Interviewer: The target is an HTH luxR-type domain-containing protein from the Patescibacteria group.

Target sequence: MIREIDRGEGGRTWYETVHGTSVRVTDSGSSLILTLQQLRILKLVLSHLKIREIARSLGIKPRSVQTSLYLAIEGNKELLGDIGEQRAFYLAVQAQIRGWLEDEFIYLMEEHLRAAKGKSN

Starting minibinder: MSEEEEKKLVEELLEELKKIVEEIVKKGRLLSDSDVNELIRKAQEYFEKNGIDSKKLFSELISKLRRIIKAEEAKLIRAQQ

Folding the sequences together gives this model.
Amino acid sequence: MIREIDRGEGGRTWYETVHGTSVRVTDSGSSLILTLQQLRILKLVLSHLKIREIARSLGIKPRSVQTSLYLAIEGNKELLGDIGEQRAFYLAVQAQIRGWLEDEFIYLMEEHLRAAKGKSN
Amino acid sequence: MSEEEEKKLVEELLEELKKIVEEIVKKGRLLSDSDVNELIRKAQEYFEKNGIDSKKLFSELISKLRRIIKAEEAKLIRAQQ
């Protein structure tokens, strides 16, 4: 289900739940597309945590963090261009300028995921 | 360059970016993705020009800029109600 998020502008940001397992966040005027897990990881990238620190903070394996970052970068490659080794940081910047890495926003996306899972029974 | 000098330059950049946001909102519209990308590009160019390579300062700038954008757009939305 695709839902519009009211940010006081009448609906530039959308989310969708994918089979009760993840939330995708998109901007209707942009090609930036990220999942909830990617937002959690990028928030910690913006806070300058390294792969192992991010993994420990989220309770997942370091390889899972690496895979998630790889997929986030590949999924937004057109936006990122050839920025080089700073791609994860730049992607985090792109998400945060839109407010997607704020605690309140991530909490809202988590609530939508929980609601979707409750319905999928 | 000292950390204090870098912080001063970043604060000057922030004031410049704020003026750009204010001018856009004065025209009666919200910032587009193109507007946002331009602000980020200007910030990157300013850091490069002045030899500022601190990711921490860049992250702090982006957080402050986001709050400015939100505040200015909120003023516009209220004025249109």

Designer: All structures and binding outcomes here are computed predictions, not measurements.

Interviewer: What does the binder mutation Leu31→Met do? This loop residue hydrogen-bonds through its backbone to the target's Arg12.

Designer: It ranks about level with the starting design, which remains our reference. Methionine only grazes Arg12, so that bond may count for little.

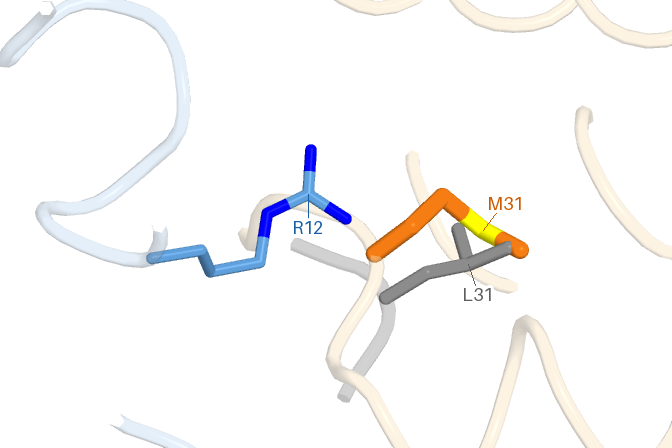
Leu31→Met beside Arg12, with the old side chain gray, the new one orange and target residues blue. Only one of the repeated predictions is pictured each time, with dashes for its possible hydrogen bonds; the text counts only contacts that most of the models share.

Interviewer: And Ile62→Met? In helix 3, the isoleucine rests against the target's Val93, Gln96 and Ile97.

Designer: It ranks lower. Methionine keeps only Val93, although the binder's Arg66 gains a salt bridge to the target's Glu102. A compact, branched side chain probably fills this spot better than a flexible one.

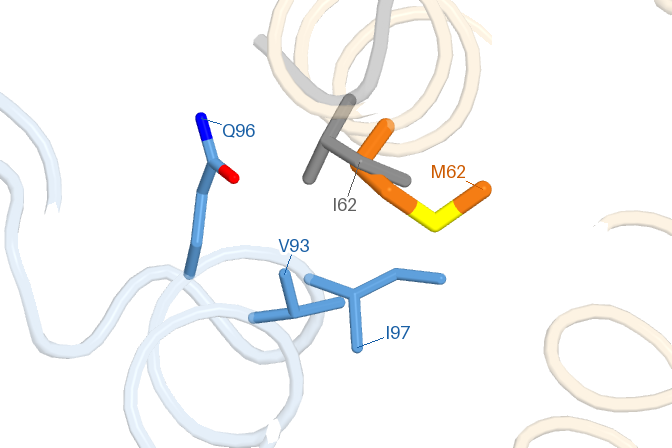
Ile62→Met with the target's Val93, Gln96 and Ile97.

Interviewer: What about Leu30→Val, where the loop leucine touches the target's Glu9?

Designer: The predicted effect is negative. Valine makes no lasting contact with the target, presumably because it is too short.

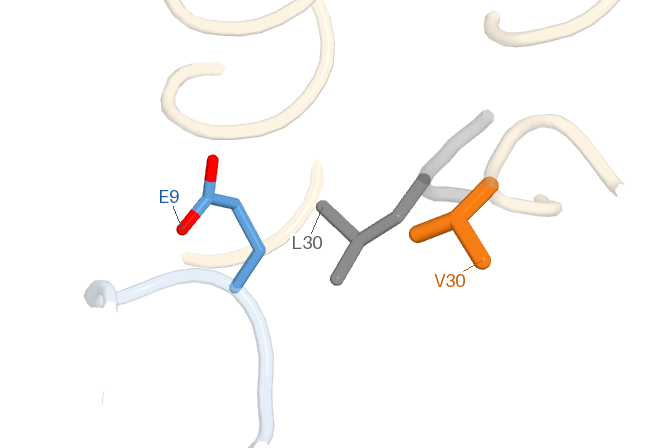
Leu30→Val near the target's Glu9.

Interviewer: Arg66 in helix 3 lies against the target's Ile97 and Gly99. How does Arg66→Tyr fare?

Designer: It is far inferior by the score, and the binder cannot be placed reliably. A rigid ring may not fit where arginine's flexible chain does.

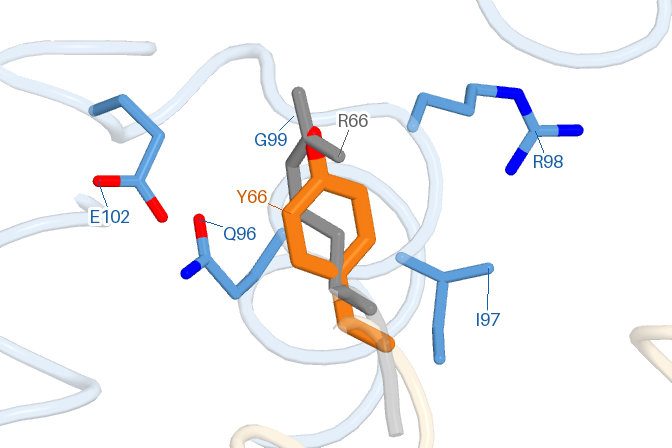
Arg66→Tyr with the target's Gln96, Ile97, Arg98, Gly99 and Glu102.

Interviewer: What of Leu30→Glu/Ile40→Leu? Leu30 meets the target's Glu9, while Ile40 in helix 2 meets its Tyr90, Val93 and Ile97.

Designer: Predicted binding is much weaker, with no dependable arrangement of the complex. Glutamate could repel Glu9, and leucine could fit the hydrophobic patch badly, but this design cannot separate them.

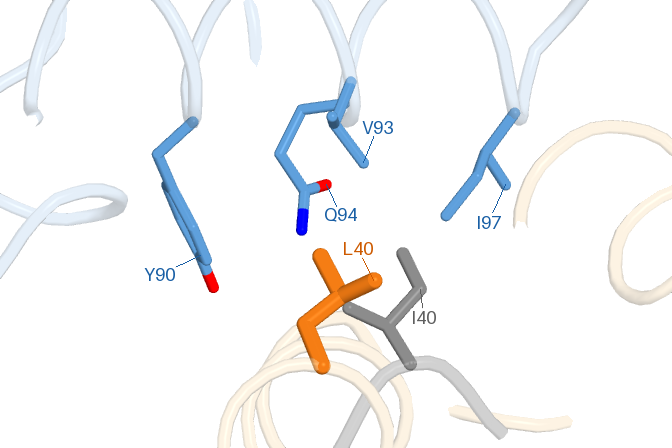
Ile40→Leu with the target's Tyr90, Val93, Gln94 and Ile97.

Interviewer: And Ile62→Gln, back at the contact with the target's Val93, Gln96 and Ile97?

Designer: It ranks far lower, and the binding mode is uncertain. An amide is probably costly to bury against valine and isoleucine. Together with the methionine result, this suggests that both shape and hydrophobicity matter here.

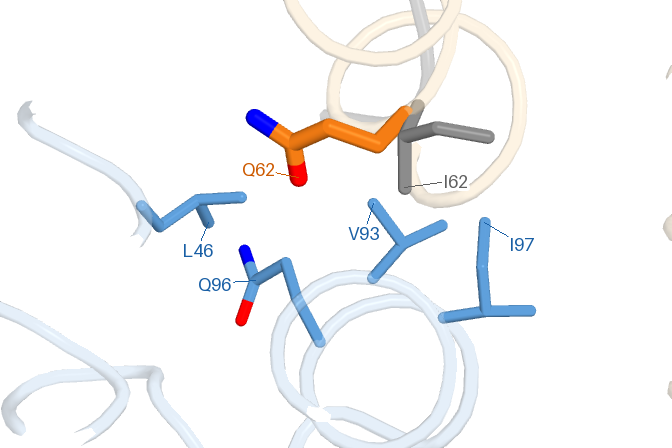
Ile62→Gln with the target's Leu46, Val93, Gln96 and Ile97.

Interviewer: Gln44 in helix 2 leans on the target's Tyr90. What happens with Gln44→Phe?

Designer: It is predicted to stabilize the complex and becomes the reference. Phenylalanine keeps Tyr90 and also reaches the target's Gln86 and Phe89, likely burying more surface among the aromatic rings. The binder's Asp33 also moves away from the target's like-charged Asp27.

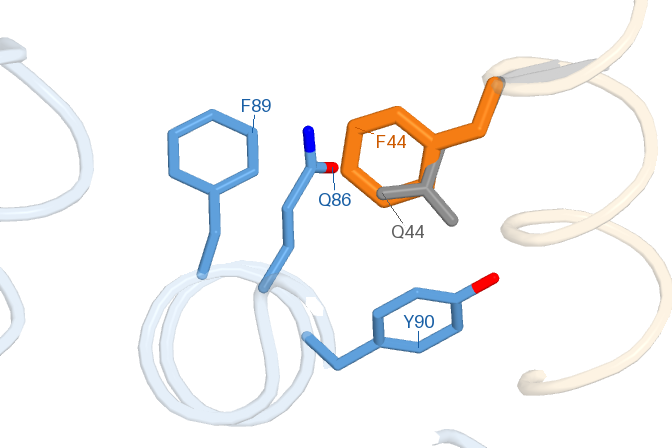
Gln44→Phe with the target's Gln86, Phe89 and Tyr90, the old binder overlaid on the new pose.

Interviewer: How about Asn37→Asp in helix 2? The asparagine hydrogen-bonds to the target's Gln94 and Leu79 backbone, and touches its Ile83.

Designer: The predicted effect is strongly negative, leaving no trustworthy pose. Aspartate has nearly the same shape, but it cannot donate side-chain hydrogen bonds and brings a charge beside hydrophobic residues. Either could explain the drop.

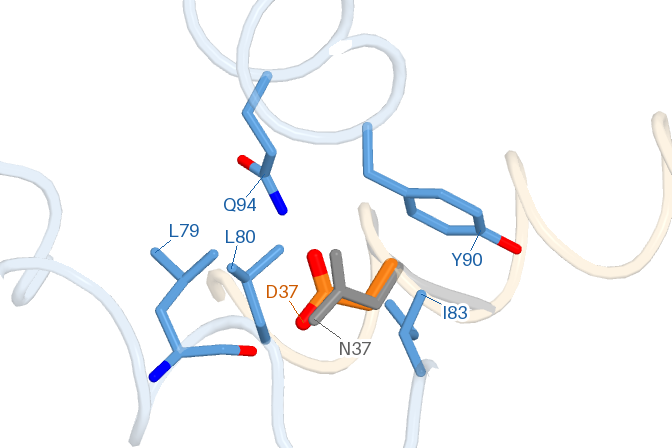
Asn37→Asp with the target's Leu79, Leu80, Ile83, Tyr90 and Gln94, the variant overlaid on the earlier pose.

Interviewer: In the reference, Phe58 of helix 3 touches the target's Phe89. What does Phe58→Met do?

Designer: It is superior by the score, so it joins Phe44 in the reference. Methionine contacts both Phe89 and Val93, perhaps because it can bend to fit beside the new ring at 44. The binder's Asn37 also gains a hydrogen bond to the target's Arg98.

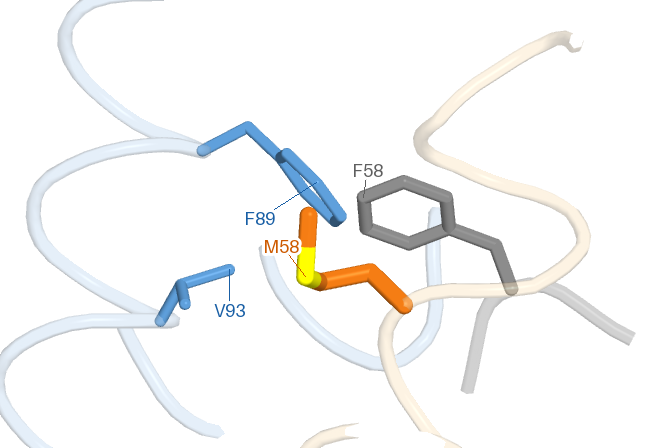
Phe58→Met with the target's Phe89 and Val93.

Interviewer: And Asn37→Tyr? The asparagine now hydrogen-bonds to the target's Ser31 and Arg98 and sits against its Leu79.

Designer: Predicted binding is weaker. Tyrosine touches Leu79 and Gln94 but makes neither hydrogen bond, and the binder's Arg41 loses its bond to the target's Leu80 backbone. Bulk seems a poor substitute for an amide here.

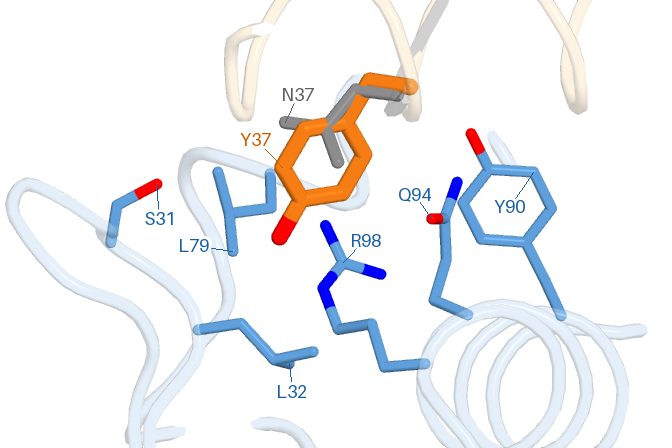
Asn37→Tyr with the target's Ser31, Leu32, Leu79, Tyr90, Gln94 and Arg98.

Interviewer: What about Ile40→Val, at the contact with the target's Tyr90, Val93, Gln94 and Ile97?

Designer: It ranks higher and is carried forward. The binder shifts, leaving valine against Phe89, Tyr90 and Val93, while the backbone of its Asp33 bonds to Gln94. Trimming a methyl group while keeping the branch near the backbone may let helix 2 settle more comfortably.

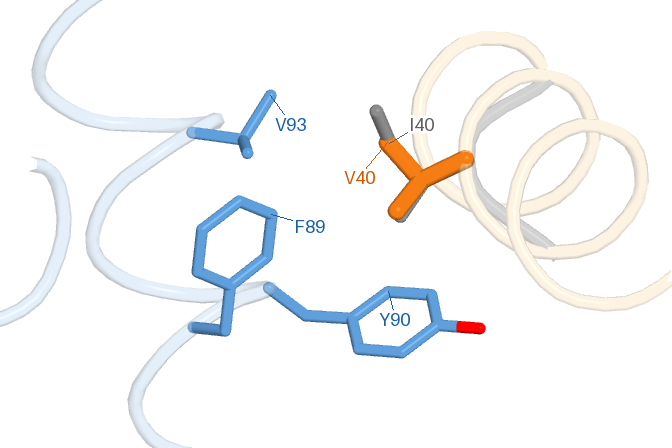
Ile40→Val with the target's Phe89, Tyr90 and Val93, the old binder overlaid on the new pose.

Interviewer: Ile69 in helix 3 just brushes the target's Ile97. How does Ile69→Tyr compare?

Designer: The predicted effect is neutral, so the reference stands. Tyrosine lies against Ile97 and hydrogen-bonds to its backbone, but the binder shifts and its Asp33 and Val36 lose the target's Gln94. The gains and losses may cancel.

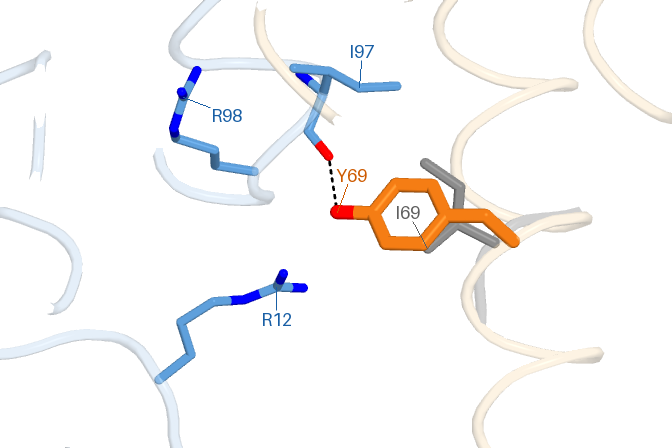
Ile69→Tyr with the target's Arg12, Ile97 and Arg98, the old binder overlaid on the new pose.

Interviewer: And Val40→Leu, where valine meets the target's Phe89, Tyr90 and Val93?

Designer: It is predicted to destabilize the complex greatly. Leucine touches Val93 and Gln94 but loses the aromatic residues. Isoleucine has the same size and is tolerated, so leucine's more distant branch point is the likely problem. That may also bear on the earlier Leu30→Glu/Ile40→Leu result.

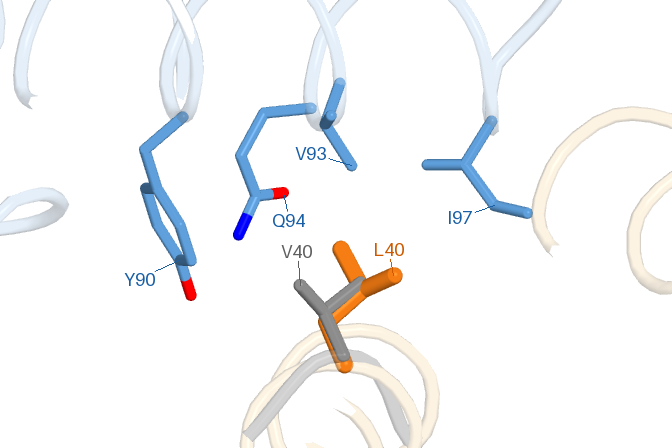
Val40→Leu with the target's Tyr90, Val93, Gln94 and Ile97, the old binder overlaid on the new pose.

Interviewer: What does Asn37→Gln/Ser59→Thr do? Asn37 currently bonds to the target's Gln94 and Leu79 backbone and touches its Ile83 and Tyr90. Ser59 in helix 3 bonds to the target's Leu46 backbone.

Designer: Predicted binding is stronger, and both mutations enter the reference. Gln37 rests on Leu79 and bonds to Gln94 through its own backbone, while Thr59 trades serine's hydrogen bond for close contact with Leu46. Glutamine keeps a neutral amide and threonine adds a methyl beside a leucine, but neither can be credited alone.

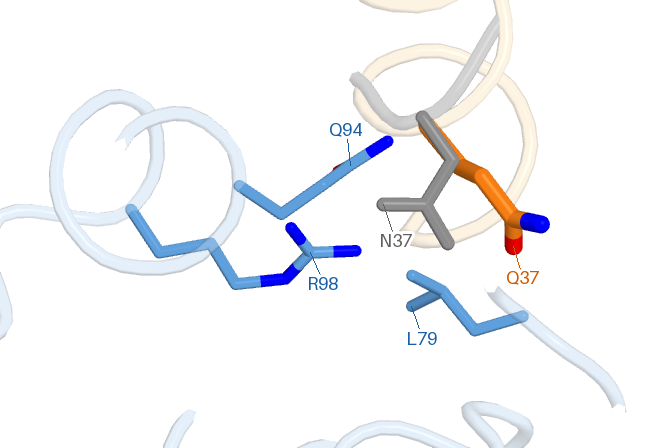
Asn37→Gln with the target's Leu79, Gln94 and Arg98, the old binder overlaid on the new pose.

Interviewer: Glu73 in helix 3 forms a salt bridge with the target's Arg12. What about Glu73→Ala?

Designer: The ranking is essentially unchanged, and the reference keeps glutamate. Alanine only skims the target's Gly8 and Glu9. The binder's Asp33 swaps the target's Ser30 and Arg98 for hydrogen bonds to Ser28 and Gly29. The Arg12 bridge may be worth little, or these new bonds may compensate.

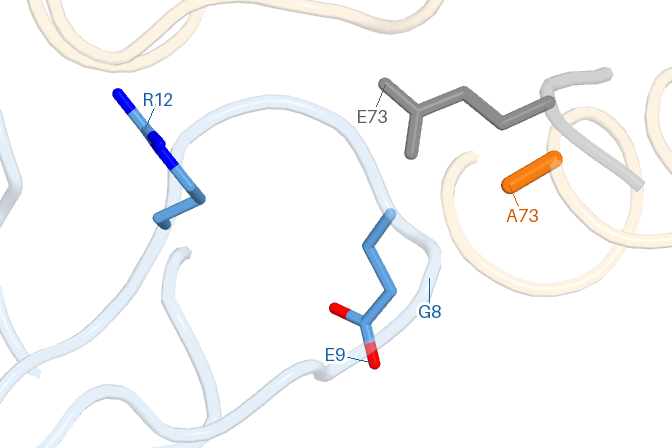
Glu73→Ala with the target's Gly8, Glu9 and Arg12.

Interviewer: And Lys56→Ile/Ile69→Leu in helix 3? Lys56 hardly reaches the target's His48, while Ile69 now rests on its Ile97.

Designer: It is comparable by the score and is not adopted. Ile56 stays at the fringe of His48, Leu69 has no persistent target contact, and the binder's Ile62 picks up the target's Gln96. Both positions look peripheral, though opposing effects could be hidden.

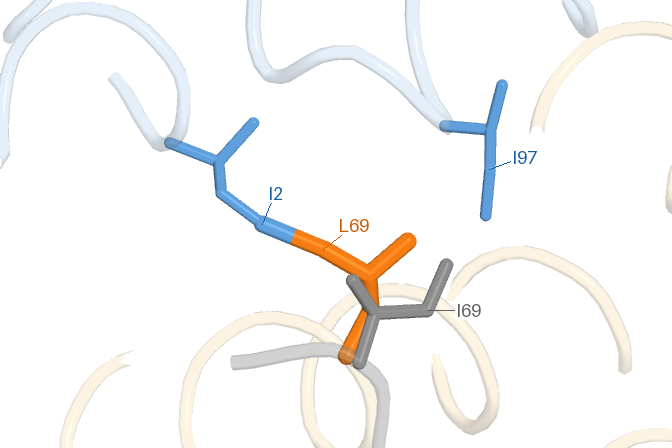
Ile69→Leu with the target's Ile2 and Ile97.

Interviewer: Which design is best overall?

Designer: The one carrying Asn37→Gln/Ile40→Val/Gln44→Phe/Phe58→Met/Ser59→Thr. It ranks far higher than the start, and its interface is predicted with confidence.

Its sequence: MSEEEEKKLVEELLEELKKIVEEIVKKGRLLSDSDVQELVRKAFEYFEKNGIDSKKLMTELISKLRRIIKAEEAKLIRAQQ

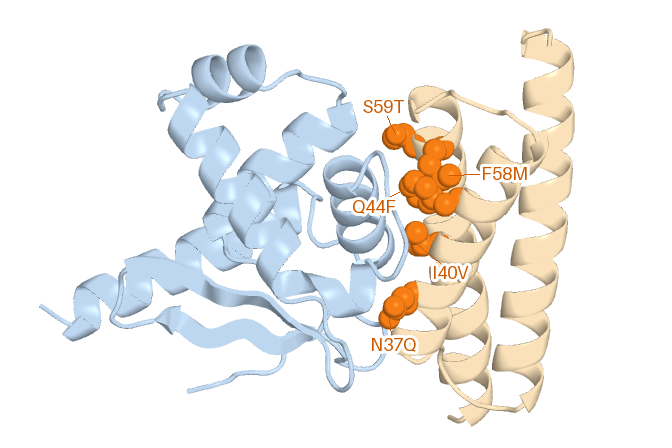
The whole final complex, with the target pale blue, the binder pale orange and side chains that differ from the start as orange spheres.

Interviewer: So what does this target want from a binder?

Designer: The predictions favor closely fitted hydrophobic side chains along the target helix bearing Phe89, Tyr90, Val93 and Ile97. On the binder, that means a small, beta-branched valine at 40, an aromatic ring at 44, a flexible methionine at 58 and isoleucine at 62, with Val36 and Leu65 also covering Ile97.

Around that core, they favor a neutral amide at binder position 37 near the target's Leu79 and Gln94, with glutamine there paired with Thr59 against the target's Leu46. They also favor keeping Leu30 and Arg66, which in the best design bridges to the target's Glu102. Binder positions 31, 56, 69 and 73 appear more forgiving.

They disfavor leucine at 40, methionine and especially glutamine at 62, aspartate or tyrosine at 37, tyrosine at 66 and valine at 30.